Engineer: The target is the attachment invasion locus protein from Gammaproteobacteria.

Target sequence: MQVQIMRAAIATVLMAISTSAIASNDKLYSVNPGAFIFHAYEPKTDYTQYFDNQYIAVERKLNAQSDYSLSVGTLVNSFSNRCMLLGVRKDWWEKGHWTFKGGYAYAGEFFFSQFSHCGDEGIYRNIKDAVGIGFAPYIYHALQYDFNDHFGLEGGVILPGIVVLSMQFHF

Starting minibinder: GESEEERMARKMRHFLAVFDIFFAFASDEEEPDPADLAAAFQEVIDEAEGDPELQASLRFLAAFLLSSYVAIRADERRKQ

Here is the predicted structure of the unmutated complex.
């Protein structure tokens, strides 16, 4: 189990990184090696909290001038099941070191058997029962401060009310 | 027989081809027609003939990326 989870995380990161084998001067890639989460409301069931989500994501800007990035990642959902994250990030505005950004994604049982349990419970299972594949939307808005051109911190919310803090490295 | 590692690598190569096509189209300043992107994705899907599970995964990824391309290009045109 732990080896398969590690393989899934590595495969997700390698897939995201390997989409361009050519080094870039424009810092098109970013990595979030983890996240801290907190449900801002009292959960009806036990949800994953704090660092239990095991979040890793890689993002690539479509090009140097684009406000958009493609995001691929993995996390453990609120029901403790490993999911693949697939989505798009938009930078809504930038001012100095600050960026306001949104992420519009799905967390689901995508592509590899290591994610096949993502659809086992909750909203993921309800969608799986209806359409044959388990997933849930992941809608995220954050304010990021970049200390330099390689490292920043972001803080934001996932609808309907999950607070997220994360580190992001640019390269 | 193909080993699990060889199967993973083959699947990865097909996914990388789809991502490479997407980023080539998304960075093209001529804003190619989404139909051309769909056709390019279909060529990669066709190369996976004989592996219907892989083809299904590639179709899902292609649909997601094509939908994203259409939405992003539409938003870019509204800003101009």
């Amino acid at each position: 189990m732990q080896v398969q989870i590690m393989r899934a995380a590595i495969a997700t990161v390698l897939m995201a990184i390997s989409t361009s084998a050519i080094a870039s001067n424009d810092k098109l890639y970013s990595v979030n090696p983890g996240a801290f989460i907190f449900h801002a409301y009292e959960p009806k069931t036990d949800y994953t909290q704090y660092f239990d989500n095991q979040y890793i994501a890689v993002e690539r800007k479509l090009n140097a001038q684009s406000d958009y990035s493609l995001s691929v990642g993995t996390l453990v959902n609120s029901f403790s099941n490993r999911c693949m994250l697939l989505g798009v990030r938009k930078d809504w505005w930038e001012k100095g070191h600050w960026t306001f950004k949104g992420g519009y994604a799905y967390a689901g049982e995508f592509f590899f058997s290591q994610f096949s349990h993502c659809g086992d419970e909750g909203i993921y299972r309800n969608i799986k029962d209806a359409v044959g594949i388990g997933f849930a939307p992941y809608i995220y808005h954050a304010l990021q401060y970049d200390f330099n051109d390689h490292f920043g911190l972001e803080g934001g919310v996932i609808l309907p009310g999950i607070v997220v803090l994360s580190m992001q490295f640019h390269f | 027989g193909e080993s699990e590692e060889e199967r993973m690598a083959r699947k990865m190569r097909h996914f990388l081809a789809v991502f490479d096509i997407f980023f080539a189209f998304a960075s093209d300043e001529e804003e190619p027609d989404p139909a051309d992107l769909a056709a390019a994705f279909q060529e990669v899907i066709d190369e996976a003939e004989g592996d219907p599970e892989l083809q299904a995964s590639l179709r899902f990824l292609a649909a997601f990326l094509l939908s994203s391309y259409v939405a992003i290009r539409a938003d870019e045109r509204r800003k101009q």

Every structure and binding effect here is computed, a prediction rather than a measurement.

If we mutate the binder's Ala26 to Gly, should we expect an improvement?

Analyst: Yes, improvement is expected, and this candidate becomes the running best. Ala26, in the first helix, rests against the target's Leu62 and hydrogen-bonds through its backbone to Asn63. Glycine keeps the bond and gives up the packing, which leaves the gain unexplained.

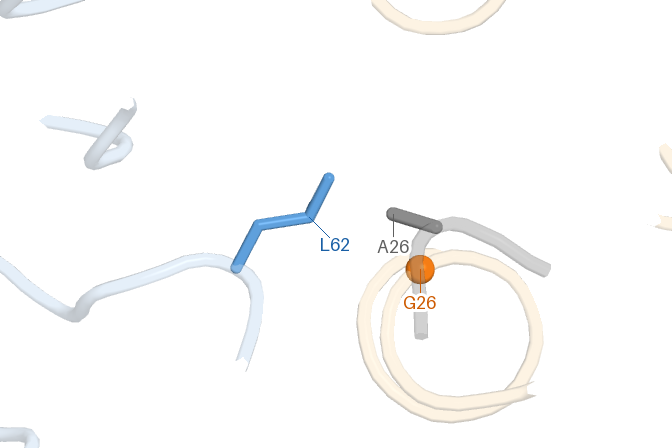
Binder Ala26 to Gly beside target Leu62, with the old side chain gray, the new one orange and the target blue. The close-ups each come from a single predicted structure, whose polar contacts are dashed; the description keeps to bonds found in a majority of the models.

Engineer: Would Asp20 to Gln be a step backward?

Analyst: Yes, predicted binding worsens sharply, so Asp20 stays. In the first helix it only grazes the target's Thr19, and glutamine finds no lasting partner. So small a contact change hardly accounts for the drop.

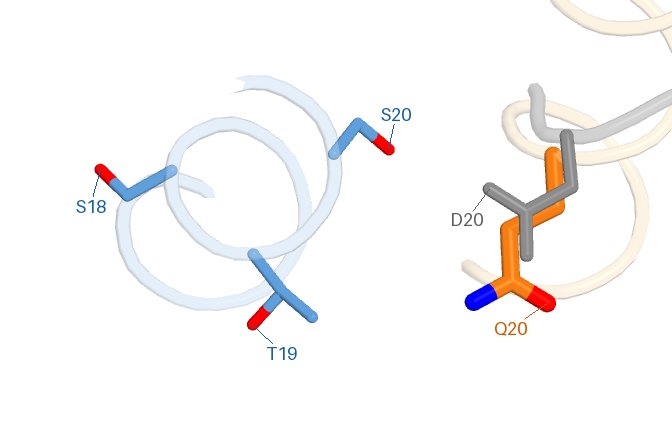
Binder Asp20 to Gln near target Ser18, Thr19 and Ser20.

Engineer: Which way does Ser27 to Val shift affinity?

Analyst: Far downward, by prediction, so we keep serine. This loop residue hydrogen-bonds to the backbone of the target's Leu62. Valine, lacking a hydroxyl, leans on Asn63 instead, and binder Phe64 loses target Tyr106. A small polar residue may suit this turn better.

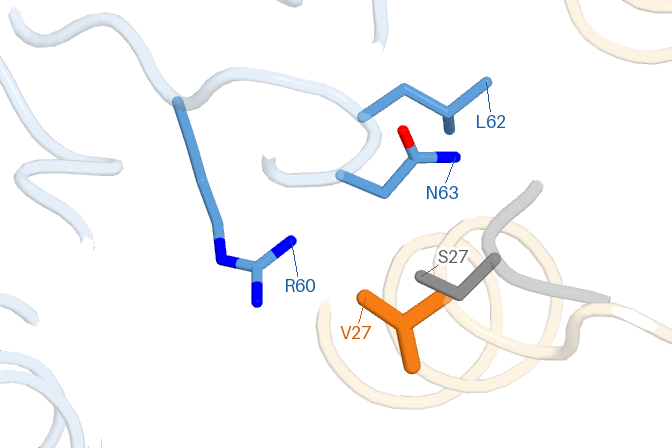
Binder Ser27 to Val with target Arg60, Leu62 and Asn63.

Engineer: Are Ala35 to Glu and Ser57 to Asp together harmful or helpful?

Analyst: Helpful, as modelled, and both join the running best. Position 35, in the second helix, has no stable target contact either way. Position 57, in the third, packs against the target's Phe111 before and after. Binder Met12 shifts from target Ala11 to Thr12 and Phe112, while binder Phe15 and Phe19 leave target Met15. Neither mutation can be credited alone.

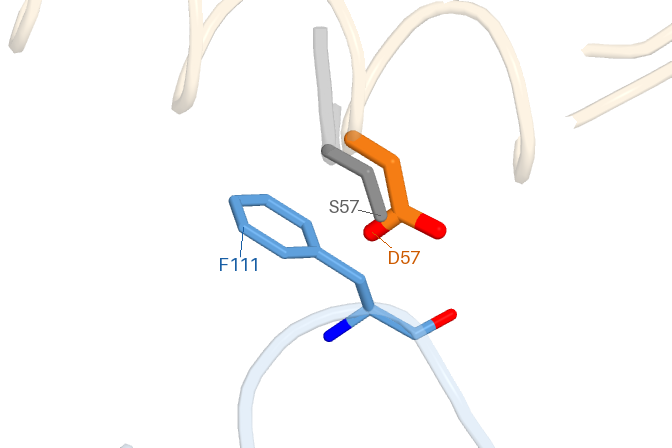
Binder Ser57 to Asp beside target Phe111.

Engineer: Is Phe23 to Leu a gain, a loss or neutral?

Analyst: A large predicted loss, so Phe23 remains. Its ring, on the first helix, spans the target's Arg60, Leu62 and Leu70. Leucine misses Leu62, and the hydrogen bonds from binder Gly26 and Ser27 disappear, as does binder Leu65's contact with Leu70. The ring probably seats this end of the helix.

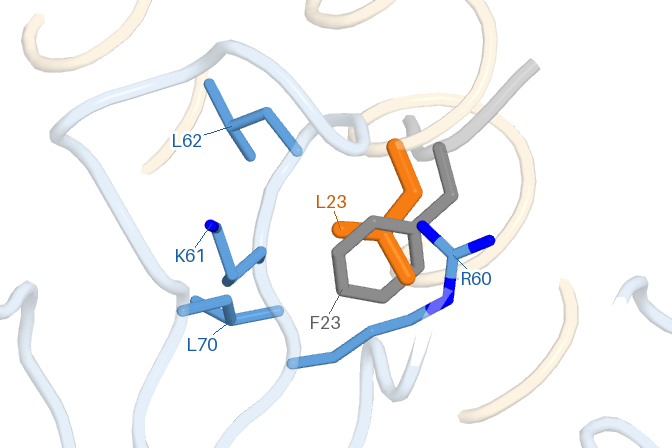
Binder Phe23 to Leu among target Arg60, Lys61, Leu62 and Leu70.

Engineer: If we introduce Phe19 to Leu, should the binder improve?

Analyst: Yes, a gain is expected, and it carries forward. Phe19, one helical turn earlier, covers the target's Leu70 and Val72. Leucine keeps only Leu70, but binder Phe15 now reaches target Val72, Met84 and Leu86. The smaller residue may make room for that ring, outweighing the loss of binder Ser27's hydrogen bond and Phe60's contact with target Phe111.

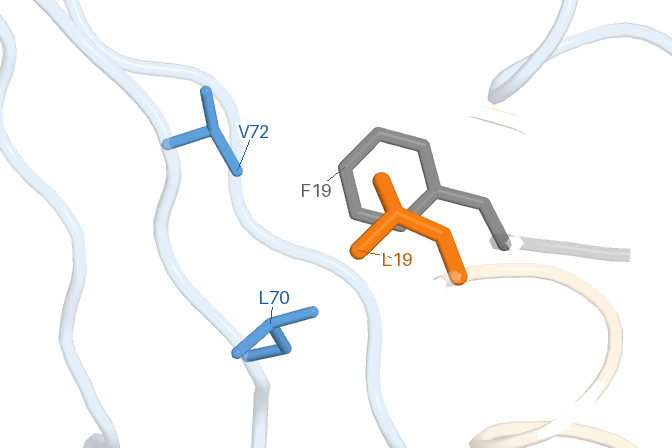
Binder Phe19 to Leu against target Leu70 and Val72.

Engineer: Would Gly26 to Trp set us back?

Analyst: No, the prediction is more like standing still, and glycine stays. By now it only brushes the target's Leu62 and Asn63. Tryptophan packs against Leu62 and restores the backbone bond to Asn63, but binder Phe15 loses target Leu86 and Asp57 loses Phe110. These changes may cancel out.

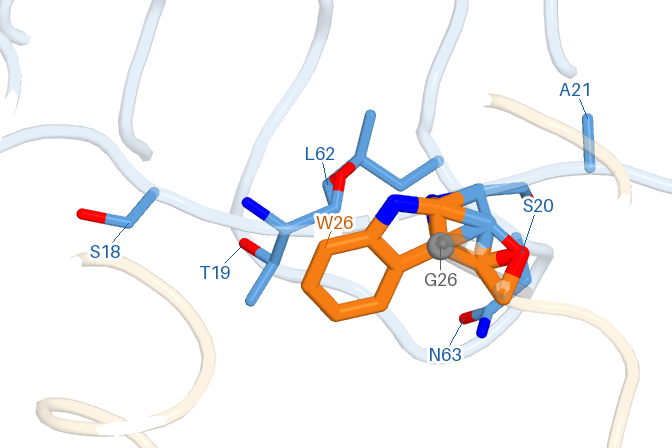
Binder Gly26 to Trp near target Ser18 through Ala21, Leu62 and Asn63, with the old binder laid onto the new pose.

Engineer: Predict how Met12 to Tyr with Asp75 to Ser shifts affinity.

Analyst: Affinity likely drops steeply, so neither is kept. Tyr12, on the first helix, retains methionine's contact with the target's Phe112 and adds Ala9. Ser75, on the third, still hydrogen-bonds to target Tyr68 but loses aspartate's packing there and its salt bridge to Lys90. Binder Phe15 also leaves target Val72, Met84 and Leu86. Either the added bulk or the missing charge could be responsible.

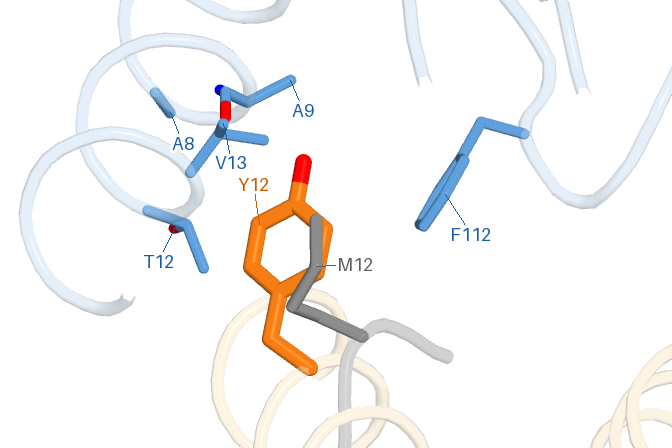
Binder Met12 to Tyr near target Ala8, Ala9, Thr12, Val13 and Phe112.

Engineer: Do Lys11 to Arg and Gly26 to Phe help or harm the complex?

Analyst: They are predicted to help, giving a new running best. Arg11, on the first helix, hydrogen-bonds to the target's Phe111 backbone and lies against Phe112, just as lysine does. Phe26 gains packing on target Leu62 and the backbone bond to Asn63, while binder Asp75 stops packing against Tyr68. Tryptophan makes the same contacts at 26 without a gain, so the cause remains open.

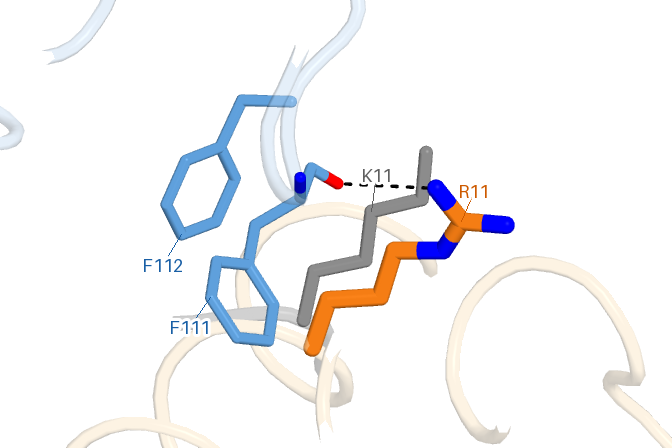
Binder Lys11 to Arg beside target Phe111 and Phe112.

Engineer: How would you label Phe15 to Leu with Leu61 to Glu?

Analyst: A predicted loss, and both are dropped. Phe15, on the first helix, touches the target's Ala16, Val72, Met84, Leu86 and Phe111; leucine keeps only Met84 and Phe111. Glu61, on the third, retains target Phe111 and adds Leu86, but brings a charge into greasy surroundings. Binder Leu19 also loses target Leu70. Either mutation might hurt.

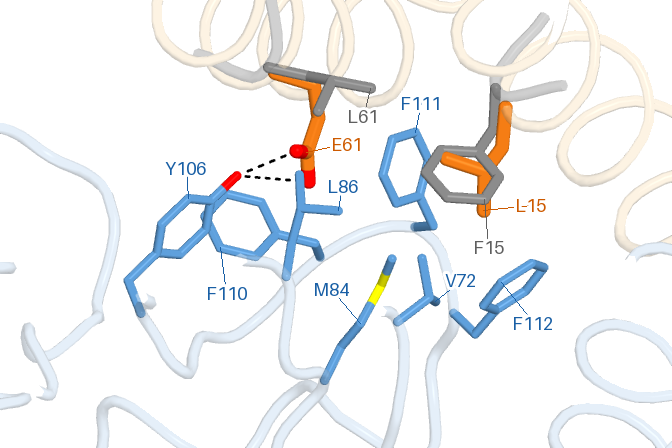
Binder Phe15 to Leu and Leu61 to Glu among target Val72, Met84, Leu86, Tyr106 and Phe110 through Phe112.

Engineer: Should we expect Glu4 to Leu to improve the binder?

Analyst: No, expect a large decline, so Glu4 stays. Near the start of the first helix, it hydrogen-bonds to the target's Ser113. Leucine cannot do that and makes no lasting contact, which suggests this edge needs a polar group.

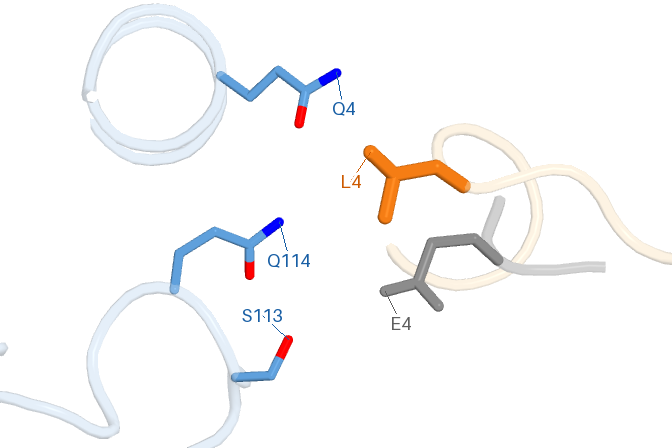
Binder Glu4 to Leu near target Gln4, Ser113 and Gln114.

Engineer: Would Phe15 to Leu with Ser68 to Gly be a step backward?

Analyst: Yes, a long one by prediction, and neither is adopted. Leu15 touches only the target's Phe111 and Phe112, abandoning Ala16, Val72, Met84 and Leu86. Ser68 just skims target Val88; glycine loses that and may loosen the third helix. Binder Met12 and Leu16 also lose target Thr12 and Ala16, respectively. Both Leu15 candidates decline, hinting that the ring matters, though neither isolates it.

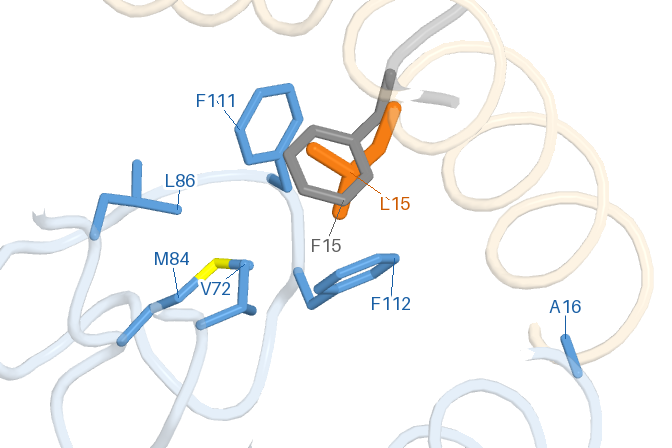
Binder Phe15 to Leu with target Ala16, Val72, Met84, Leu86, Phe111 and Phe112.

Engineer: In which direction do Arg11 to Leu and Ser68 to Tyr move affinity?

Analyst: Likely far downward, so the running best stands. The complex has no reliable modelled arrangement, leaving the new contacts unknown. Leucine cannot make arginine's side-chain hydrogen bond to the target's Phe111 backbone, and tyrosine might crowd target Val88, but both explanations are conjecture.

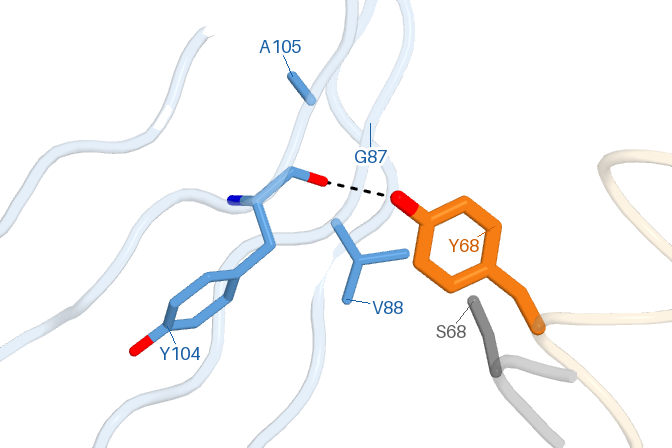
Binder Ser68 to Tyr near target Gly87, Val88, Tyr104 and Ala105.

Engineer: Is Leu61 to Gln harmful or helpful?

Analyst: Harmful, as computed, so leucine stays. Glutamine trades the target's Phe111 for Leu86 and Phe110, while binder Phe15 loses Leu86 and binder Leu58 loses Phe111. Together with the Glu61 candidate, this suggests that polar groups fit this hydrophobic patch poorly.

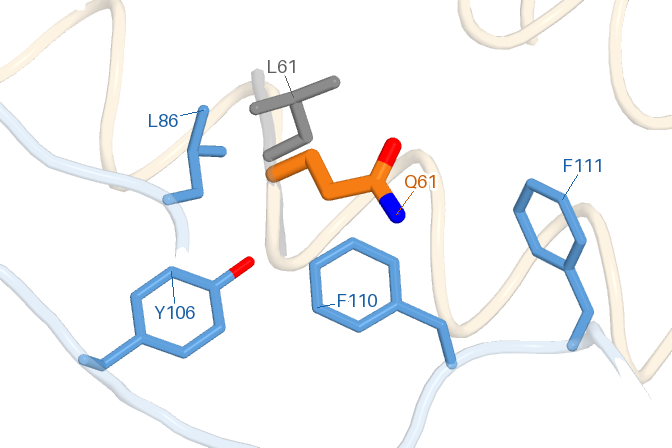
Binder Leu61 to Gln among target Leu86, Tyr106, Phe110 and Phe111.

Engineer: Would you call Phe22 to Tyr with Phe26 to Trp a gain, a loss or neutral?

Analyst: Neutral, by prediction, and both phenylalanines stay. Tyr22, on the first helix, still covers the target's Leu62 and Leu70. Trp26 retains the Leu62 packing and Asn63 backbone bond, though binder Leu19 loses target Leu70. The larger rings seem tolerated without adding anything.

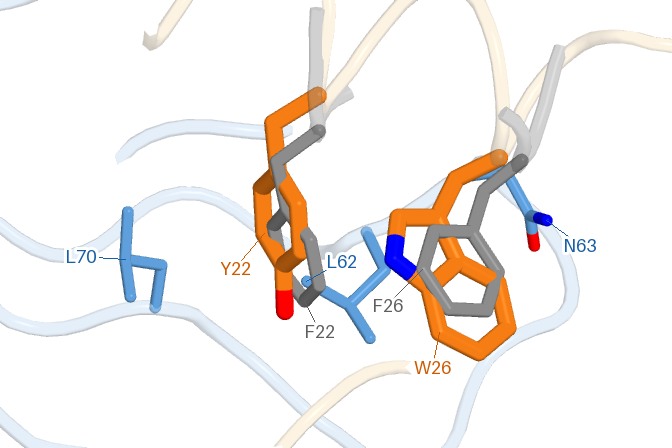
Binder Phe26 to Trp and Phe22 to Tyr beside target Leu62, Asn63 and Leu70.

Engineer: Which design comes out best overall?

Analyst: The one carrying Lys11 to Arg, Phe19 to Leu, Ala26 to Phe, Ala35 to Glu and Ser57 to Asp. Its predicted binding is far better than the starting design's, and its interface is modelled with confidence.

Final sequence: GESEEERMARRMRHFLAVLDIFFAFFSDEEEPDPEDLAAAFQEVIDEAEGDPELQADLRFLAAFLLSSYVAIRADERRKQ

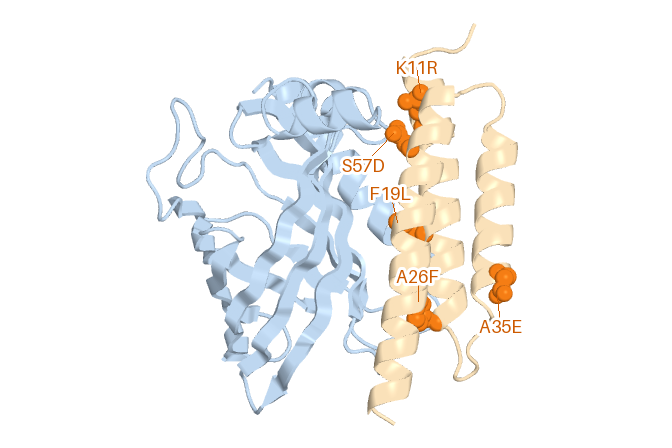
The whole final complex, with the target pale blue, the binder pale orange and side chains that differ from the start as orange spheres.

Engineer: What does this target want from a binder?

Analyst: The predictions favor a hydrophobic face built from the binder's first and third helices. Phe15 covers the target's Val72, Met84 and Leu86, apparently helped by the smaller leucine at 19. Aromatics at 22 and 23 cover target Leu62 and Leu70, while position 26 accepts either glycine or a ring. Binder Leu61 meets target Phe111, and binder Phe60 and Phe64 lie against target Tyr106.

Around that face, they favor polar partners: binder Glu4 for target Ser113, arginine or lysine at 11 for the target's Phe111 backbone, and probably Asp75 for target Tyr68 and Lys90. Binder Asp20 and Ser27 are worth keeping despite their sparse final contacts.

They disfavor leucine at 4 or 23, glutamine at 20, valine at 27 and polar residues at 61. Shrinking Phe15, enlarging Met12 or replacing Ser68 also looks risky, although that evidence comes only from paired mutations.